# Refining a minibinder against a phage endolysin

The starting design is a 64-residue helical minibinder, modelled against an endolysin from Caudoviricetes, or possibly one domain of that protein. Wherever this text speaks of a structure or a change in binding, it means a computed prediction rather than a measurement.

Target sequence: MTDSKKLTDADIARAAKALVVSQAKVRAILDVEAPRGGFQDDGQVTILFEPHKFSEYTGGRFDKSHPHLSNPVWGAVPYSSYASQHGKLQQAVALDRDAALRATSWGIPQILGNNWKKVGAASLQDFINRMFRSEGAQLDLMVAFIQSDTELWNALKRGDWATVARKYNGSQYRKNQYDVKLAAAHRKFGGN

Starting binder: SFLERLERKLARFEADELLYEEAVALLAEAKRVYRRAKRRGDPEAAEIVRLMEEADFNGVESFD

Modelled complex:
């Protein structure tokens, strides 16, 4: 029976068509860069709350009072489990809703909420609603995100996995062999 | 009733008016009510699924 939340073959085909790449390339990115999927076992959207972004977006206002939610230094607050992320976000929302939601990475693509405009959403609220709909809706936002970065999009079209990995994972992408993993995943899904 | 409250909140979701914290709370409550109804064989379980799928508000497959 259909699973309306999970990615369908039609979702993959739609993404591949929009990006002008093979379905194998779309599946490779999802396999390597989005292994957790767009929803958790409890049905909540997969998120990661970013304390350094919350500090940035609130001007450090909560760094002293709530050091577990707000810290200007990236990585200074260890990430807790994915199961705890919605609880952390709700605490931050009580402090500054707009900043908290913007300081969070959402769904399959882990798009920062601050980038809602970049992916063509009408508002932050619209962006978040799309994340709650389905993995297919989340994949559509991932497509928009890729299209917004010409270097990334062109690298994907030509199979330049090192550039794709760098754009997704940052300059340290070789440390975890993301370029190798992407190339291997592409071959697994029937690519060259 | 829970179904009446669910319908009202899903209407707000469709209108882009359901706040993040309300959506999280609604999913958590819907899961609890669904599981209880499912164990009892109560048709409310199926109605919860139908309403959430109709509104394209998708957390239900992880309720089982």
């Amino acid at each position: 029976m259909t699973d309306s939340k999970k990615l369908t073959d039609a979702d993959i085909a739609r993404a591949a068509k929009a990006l002008v790449v093979s379905q194998a390339k779309v599946r490779a990115i999802l396999d390597v860069e989005a292994p957790r999927g767009g929803f958790q076992d409890d049905g909540q959207v997969t998120i990661l709350f970013e304390p350094h972004k919350f500090s940035e977006y609130t001007g450090g206002r909560f760094d002293k009072s709530h050091p577990h939610l707000s810290n200007p230094v990236w990585g200074a607050v260890p990430y807790s489990s994915y199961a705890s992320q919605h609880g952390k976000l709700q605490q931050a929302v009580a402090l500054d809703r707009d900043a908290a939601l913007r300081a969070t990475s959402w769904g399959i693509p882990q798009i920062l909420g601050n980038n809602w405009k970049k992916v063509g959403a009408a508002s932050l609220q619209d962006f978040i609603n799309r994340m709650f709909r389905s993995e297919g809706a989340q994949l559509d936002l991932m497509v928009a995100f890729i299209q917004s970065d010409t270097e990334l999009w062109n690298a994907l079209k030509r199979g330049d996995w090192a550039t794709v990995a760098r754009k997704y994972n940052g300059s340290q992408y070789r440390k975890n062999q993301y370029d190798v993993k992407l190339a291997a995943a592409h071959r697994k899904f029937g690519g060259n | 009733s829970f179904l009446e409250r669910l319908e009202r909140k899903l209407a707000r979701f469709e209108a882009d008016e359901l706040l993040y914290e309300e959506a999280v709370a609604l999913l958590a409550e819907a899961k609890r009510v669904y599981r209880r109804a499912k164990r009892r064989g109560d048709p409310e379980a199926a109605e919860i699924v139908r309403l959430m799928e109709e509104a394209d508000f998708n957390g239900v497959e992880s309720f089982d």

The binder's second helix lies along the target. Its Y20 sits among target residues L89, V93, L101, W106 and F132 and hydrogen-bonds to H86, while its E21 forms a salt bridge with target R97. Farther along, binder V24, L27 and K31 meet the target loop from D41 to Q44. Binder F13, on the first helix, and D56 to N58, in the tail, gather around target F132 and R133.

Each variant is compared with its parent, the best design so far. Replacements always refer to binder residues.

## A23->I

The predicted effect of A23->I on affinity is detrimental. Both side chains rest against target F132, so the larger one finds no new partner. Nearby, binder F13 and D16 lose hydrogen bonds to target N129 and form backbone bonds elsewhere, suggesting that the extra bulk nudges its neighbours. A23 stays.

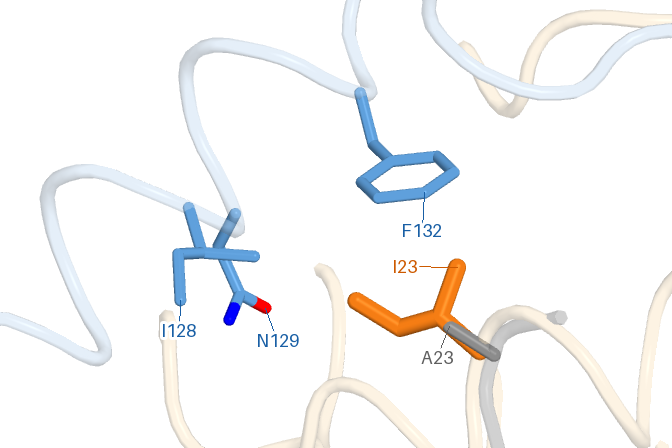
A23->I beside target I128, N129 and F132, with the old side chain gray, the new one orange and target residues blue. Only one of the repeated predictions is pictured each time, with dashes for its possible hydrogen bonds; the discussion ignores those that don't recur across predictions.

## E21->P + E53->D

E21->P + E53->D is classed by prediction as strongly affinity-reducing, and the variant cannot be placed reliably on the target. Proline cannot reproduce the salt bridge from E21 to target R97 and may disturb the second helix. E53, in the third helix, has no consistent target partner. Proline is the likelier cause, though neither replacement is tested alone, and both are dropped.

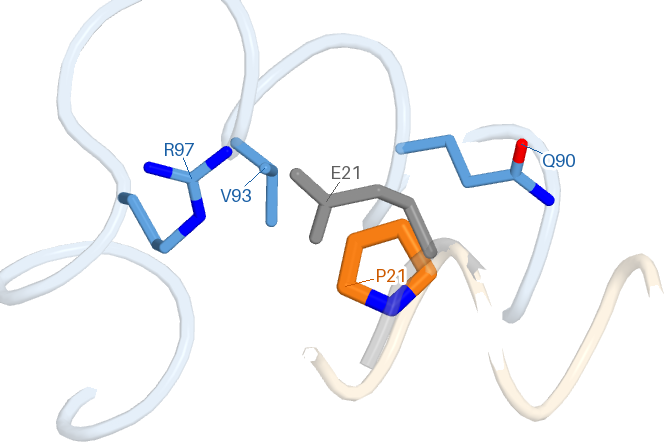
E21->P near target Q90, V93 and R97, with the variant laid onto the parent's pose.

## K31->L + D56->L

The K31->L + D56->L variant is a drop, expected to bind worse. L31 still touches target D42 but loses lysine's hydrogen bond to the D41 backbone. L56 gives up the salt bridge with target R133 and only grazes K5. The binder shifts, and its F13 loses contact with N129 and R133. Hydrophobic side chains seem poorly matched to these charged partners, although the two effects cannot be separated.

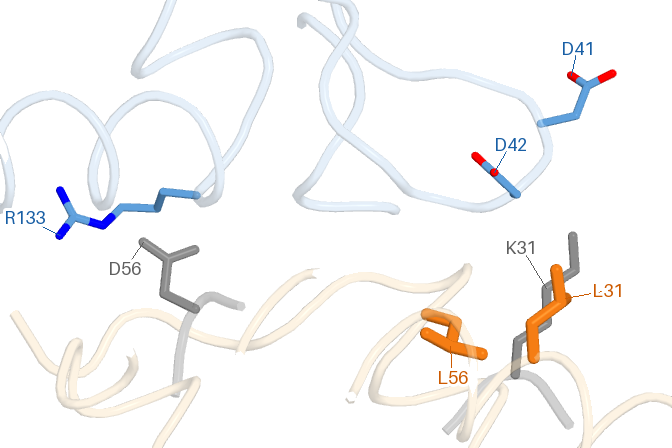
K31->L + D56->L with target D41, D42 and R133.

## F13->D

With F13->D, the binder is predicted to bind far more weakly than the parent, and no trustworthy pose emerges. The phenylalanine ring lies against target N129, F132 and R133. A short, charged aspartate presumably cannot cover that surface, even with an arginine nearby. F13 remains.

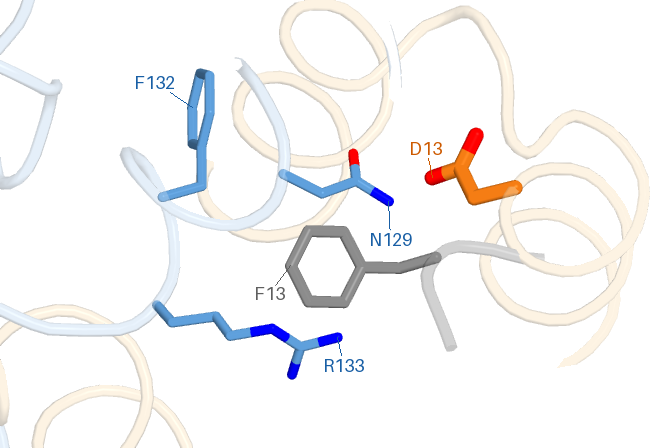
F13->D by target N129, F132 and R133, with the variant overlaid on the parent's pose.

## L18->F

L18->F versus the parent gives a large predicted advantage to the parent, with the variant's placement uncertain. L18, in the loop before the second helix, hydrogen-bonds to target Q125 through its backbone, which phenylalanine could also do. The contacts therefore do not explain the loss; the ring may upset the binder's own packing. Leucine stays.

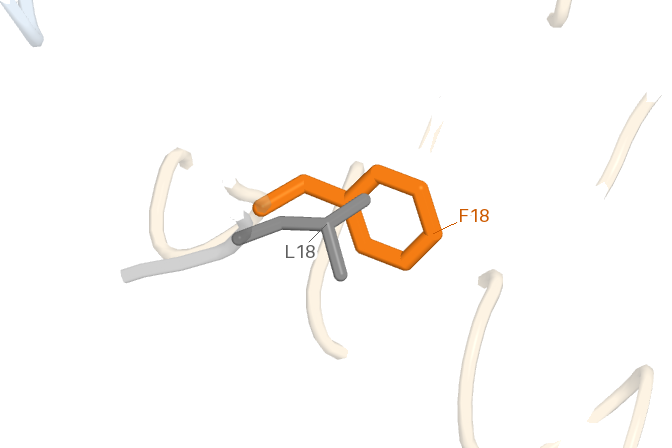
L18->F, with no target residue near enough to be drawn.

## Y20->G

The Y20->G variant's computed affinity is much lower than the parent's, and it finds no dependable binding position. Glycine removes both the ring that fills the target's hydrophobic pocket and the hydroxyl available to H86. It also favors helices poorly. Y20 is retained as a likely anchor.

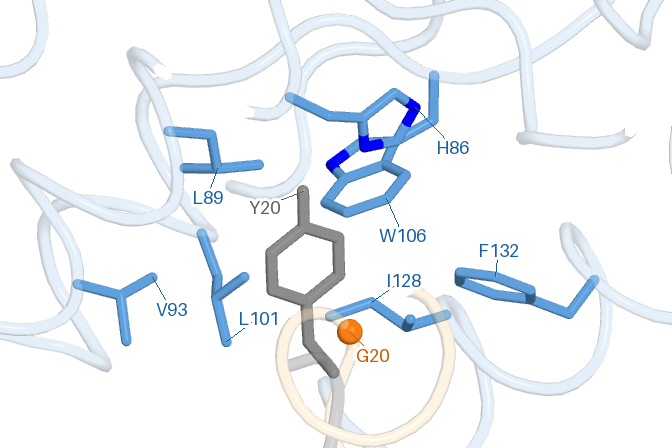
Y20->G, superposed on the parent's pose, with target H86, L89, V93, L101, W106, I128 and F132.

## E7->R + K31->R

The modelled effect of E7->R + K31->R on affinity is beneficial. Position 7, in the first helix, has no lasting target contact before or after. R31, like lysine, hydrogen-bonds to the target D41 backbone and lies against D42. Elsewhere, binder D16 gains contact with target D126, and F13 loses its backbone bond to N129.

These changes do not clearly explain the gain. Arginine may suit the acidic loop, or the more positive overall charge may help, so neither replacement earns sole credit. Both enter the new parent.

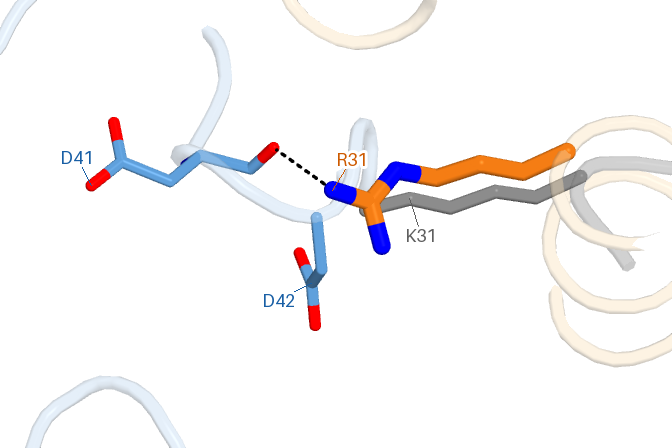
K31->R beside target D41 and D42.

## L19->P

The prediction classes L19->P as sharply affinity-reducing. Leucine, just before Y20, leans on target R97, whereas proline only brushes R97 and Q125. Lost packing and a more constrained backbone next to the anchor could both contribute. The parent stands.

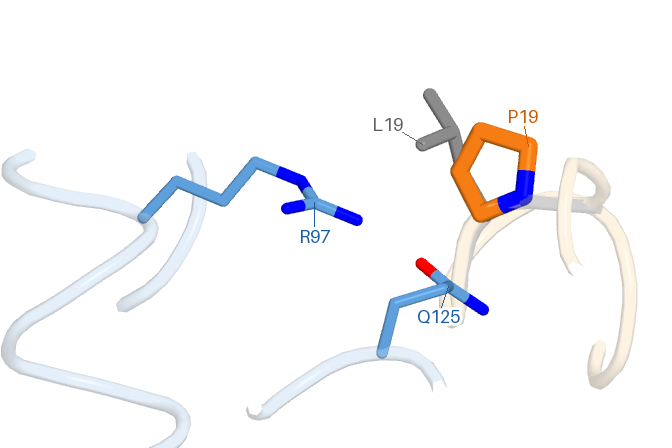
L19->P with target R97 and Q125.

## A28->S

The A28->S variant is expected to bring no real gain or loss. Alanine, in the second helix, hardly reaches target Q44, while serine hydrogen-bonds to it. Binder F13 also regains its backbone bond to N129. A new hydrogen bond may only repay the cost of displacing water, and A28 is kept.

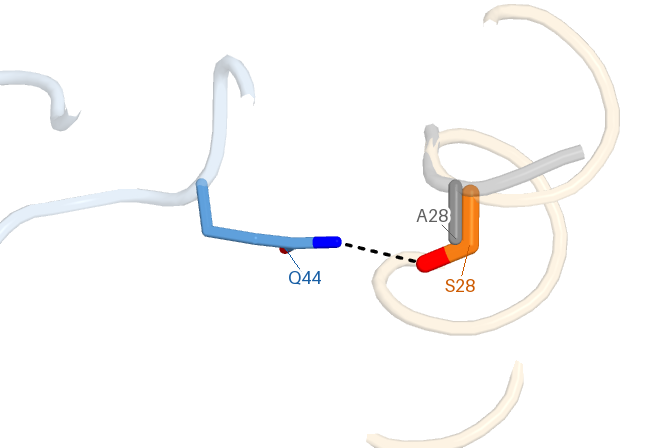
A28->S next to target Q44.

## F57->L + N58->D

With F57->L + N58->D, modelled binding is far weaker than the parent's. In the tail, L57 still meets target F132, but with a smaller, nonaromatic surface. D58 touches target K5 and lacks the parent's backbone hydrogen bond to R133. Either change could be responsible, and neither is kept.

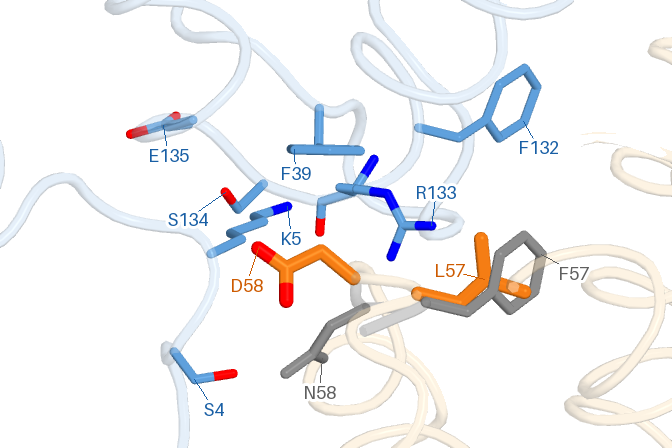
F57->L + N58->D among target S4, K5, F39, F132, R133, S134 and E135.

## R31->P

R31->P versus the parent comes out heavily in the parent's favor for predicted binding. The contacts with target D41 and D42 disappear, and proline probably distorts the second helix too. New backbone bonds from binder G59 to target S4 and R133 evidently do not compensate. R31 stays.

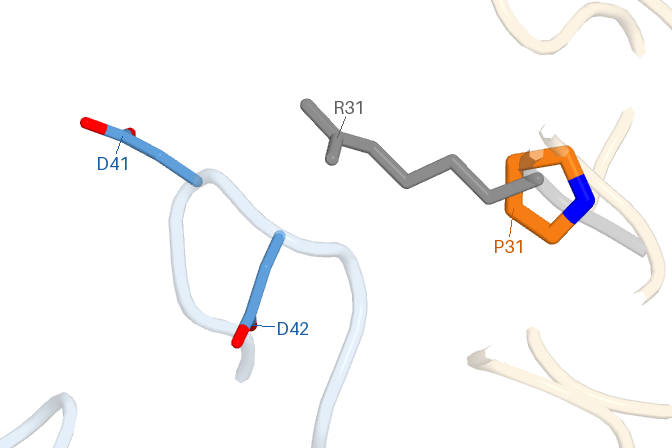
R31->P with target D41 and D42.

## S62->R

The S62->R variant's predicted affinity is about the same as the parent's. Serine, near the tail's end, hydrogen-bonds to the target G43 backbone. Arginine instead bonds to the backbones of F39 and Q40 and spreads over that loop, but approaches the positive K6. Repulsion may cancel the added contact. S62 remains.

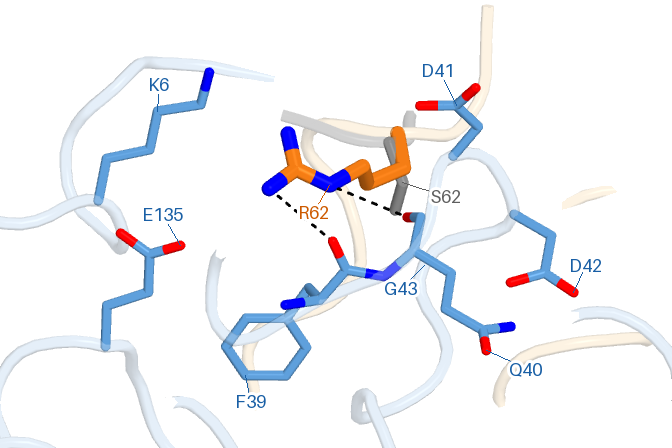
S62->R amid target K6, F39, Q40, D41, D42, G43 and E135.

## N58->G

The computed effect of N58->G on affinity is beneficial. In the parent, N58 makes a backbone-to-backbone hydrogen bond with target R133; glycine bonds this way to both F132 and R133. Binder L27 meanwhile trades contact with target F132 for G43. Glycine's flexibility and lack of a side chain plausibly let the tail settle against the target's main chain. This variant becomes the parent.

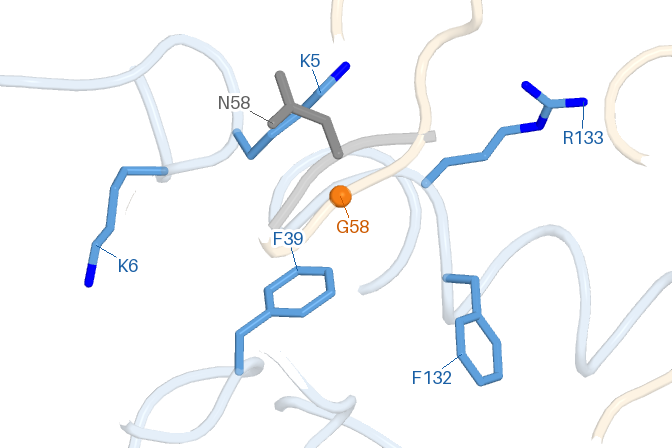
N58->G with target K5, K6, F39, F132 and R133.

## D56->Y + G59->L

D56->Y + G59->L is classed as affinity-reducing in the prediction. In this parent, D56 forms a salt bridge with target K5, which tyrosine exchanges for contact with R133. G59 only skims the target, while leucine presses against K6, F39 and E135. Binder E61 loses contact with target D3. The added packing may not repay the lost charge pair or tail flexibility, and both replacements are dropped.

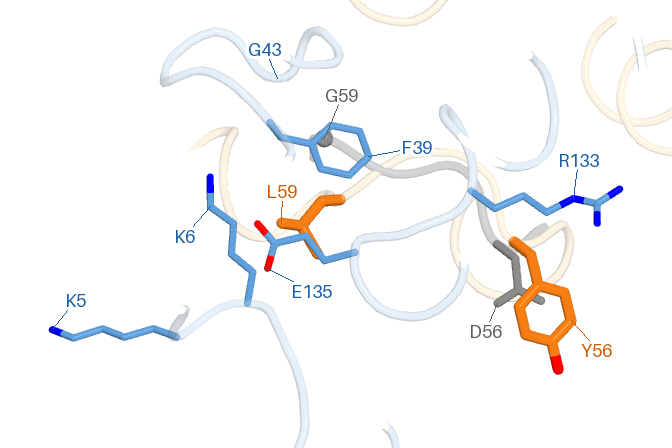
D56->Y + G59->L with target K5, K6, F39, G43, R133 and E135.

## R12->A + S62->A

The R12->A + S62->A variant shows no appreciable gain or loss in predicted binding. Position 12, in the first helix, has no regular target partner either way. A62 keeps contact with target D42 but loses the hydrogen bond that serine now makes to the Q40 backbone. That bond appears dispensable. The parent is unchanged.

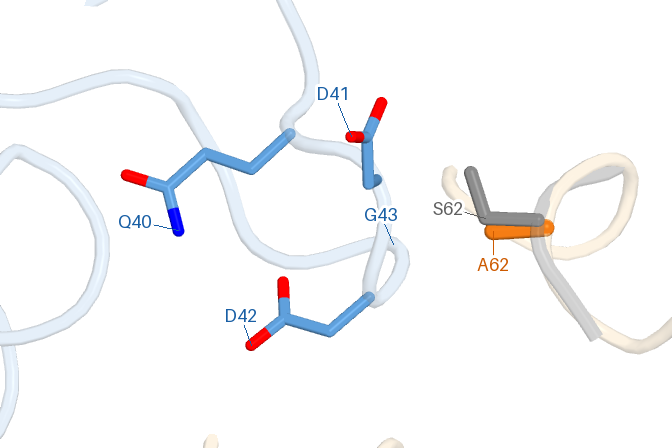
S62->A by target Q40, D41, D42 and G43.

## R31->E

With R31->E, the binder is expected to bind more weakly than the parent. Arginine rests against target D42, whereas glutamate scarcely reaches it. A negative charge facing D41 and D42 is probably unwelcome, consistent with the predicted losses in the other variants that remove this positive charge. R31 is kept.

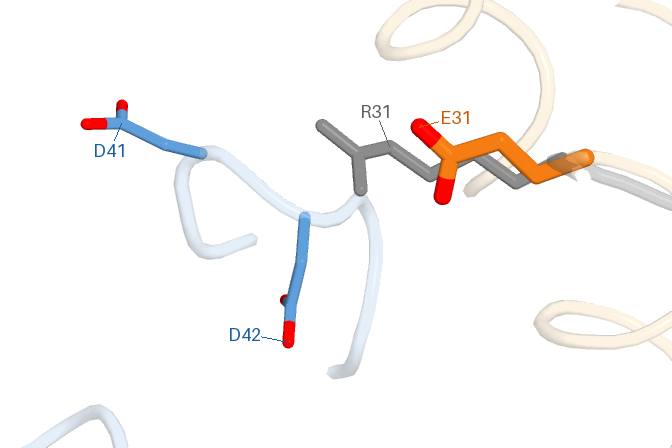
R31->E facing target D41 and D42.

## F13->A + L19->K

F13->A + L19->K versus the parent leaves the parent far ahead in computed binding. A13 makes a backbone hydrogen bond to target N129 but loses the ring's packing against N129, F132 and R133. K19 makes only glancing contact with target R97 and Q125, and R97 may repel it. Binder Y20 also loses contact with target V93. The result agrees with the single replacements at both positions, without apportioning the loss. Neither is adopted.

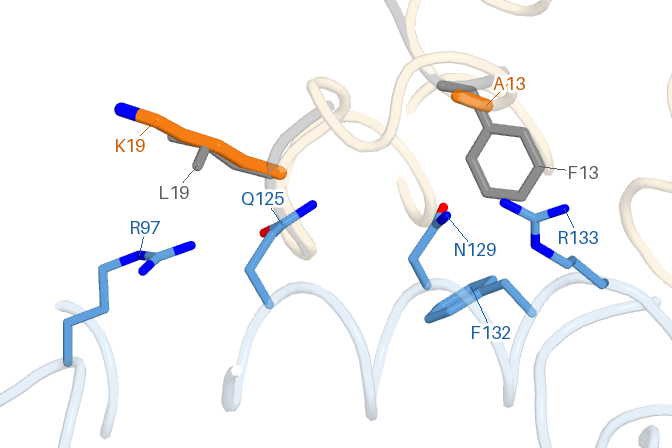
F13->A + L19->K with target R97, Q125, N129, F132 and R133.

## Y20->A + S62->H

The Y20->A + S62->H variant's modelled affinity is far below the parent's, and its pose is unreliable. Alanine can neither fill tyrosine's pocket nor hydrogen-bond to target H86. Histidine replaces a serine touching target Q40 and D42. Since position 62 tolerates other replacements and Y20->G alone has a similar outcome, losing tyrosine is the probable cause. Both replacements are dropped.

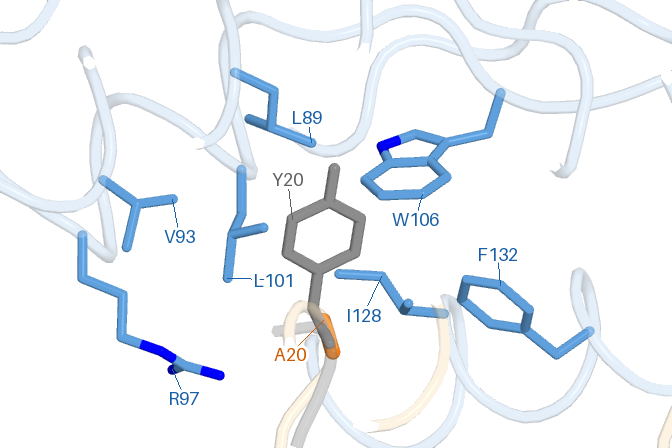
Y20->A with target L89, V93, R97, L101, W106, I128 and F132.

## The final design

The best design carries E7->R + K31->R + N58->G. It is predicted to bind far better than the starting design, with a confidently modelled interface.

Final binder: SFLERLRRKLARFEADELLYEEAVALLAEARRVYRRAKRRGDPEAAEIVRLMEEADFGGVESFD

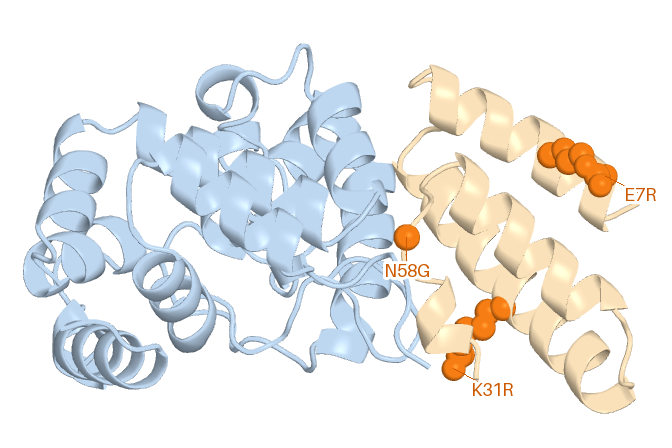
The whole final complex, with the target pale blue, the binder pale orange and side chains that differ from the start as orange spheres.

## What this target wants from a binder

The predictions favor tyrosine at binder position 20, filling the pocket of target L89, V93, L101, W106, I128 and F132 and hydrogen-bonding to H86. Around it, they favor aromatic F13 against target N129, F132 and R133, leucines at 18 and 19, and a small residue at 23.

Charges seem best matched to their surroundings: a positive side chain at binder position 31 by target D41 and D42 and, on less direct evidence, E21 by target R97 and D56 by K5 or R133. In the tail, the predictions favor G58, whose backbone pairs with target F132 and R133. F57 is worth preserving, though it is never changed alone.

Avoid shrinking the aromatic anchors, adding bulk at 18 or 23, placing an acid at 31, or putting proline in or just before the second helix. The extra contacts tried at 28 and 62 bring no predicted gain, so a busier interface is not necessarily a better one.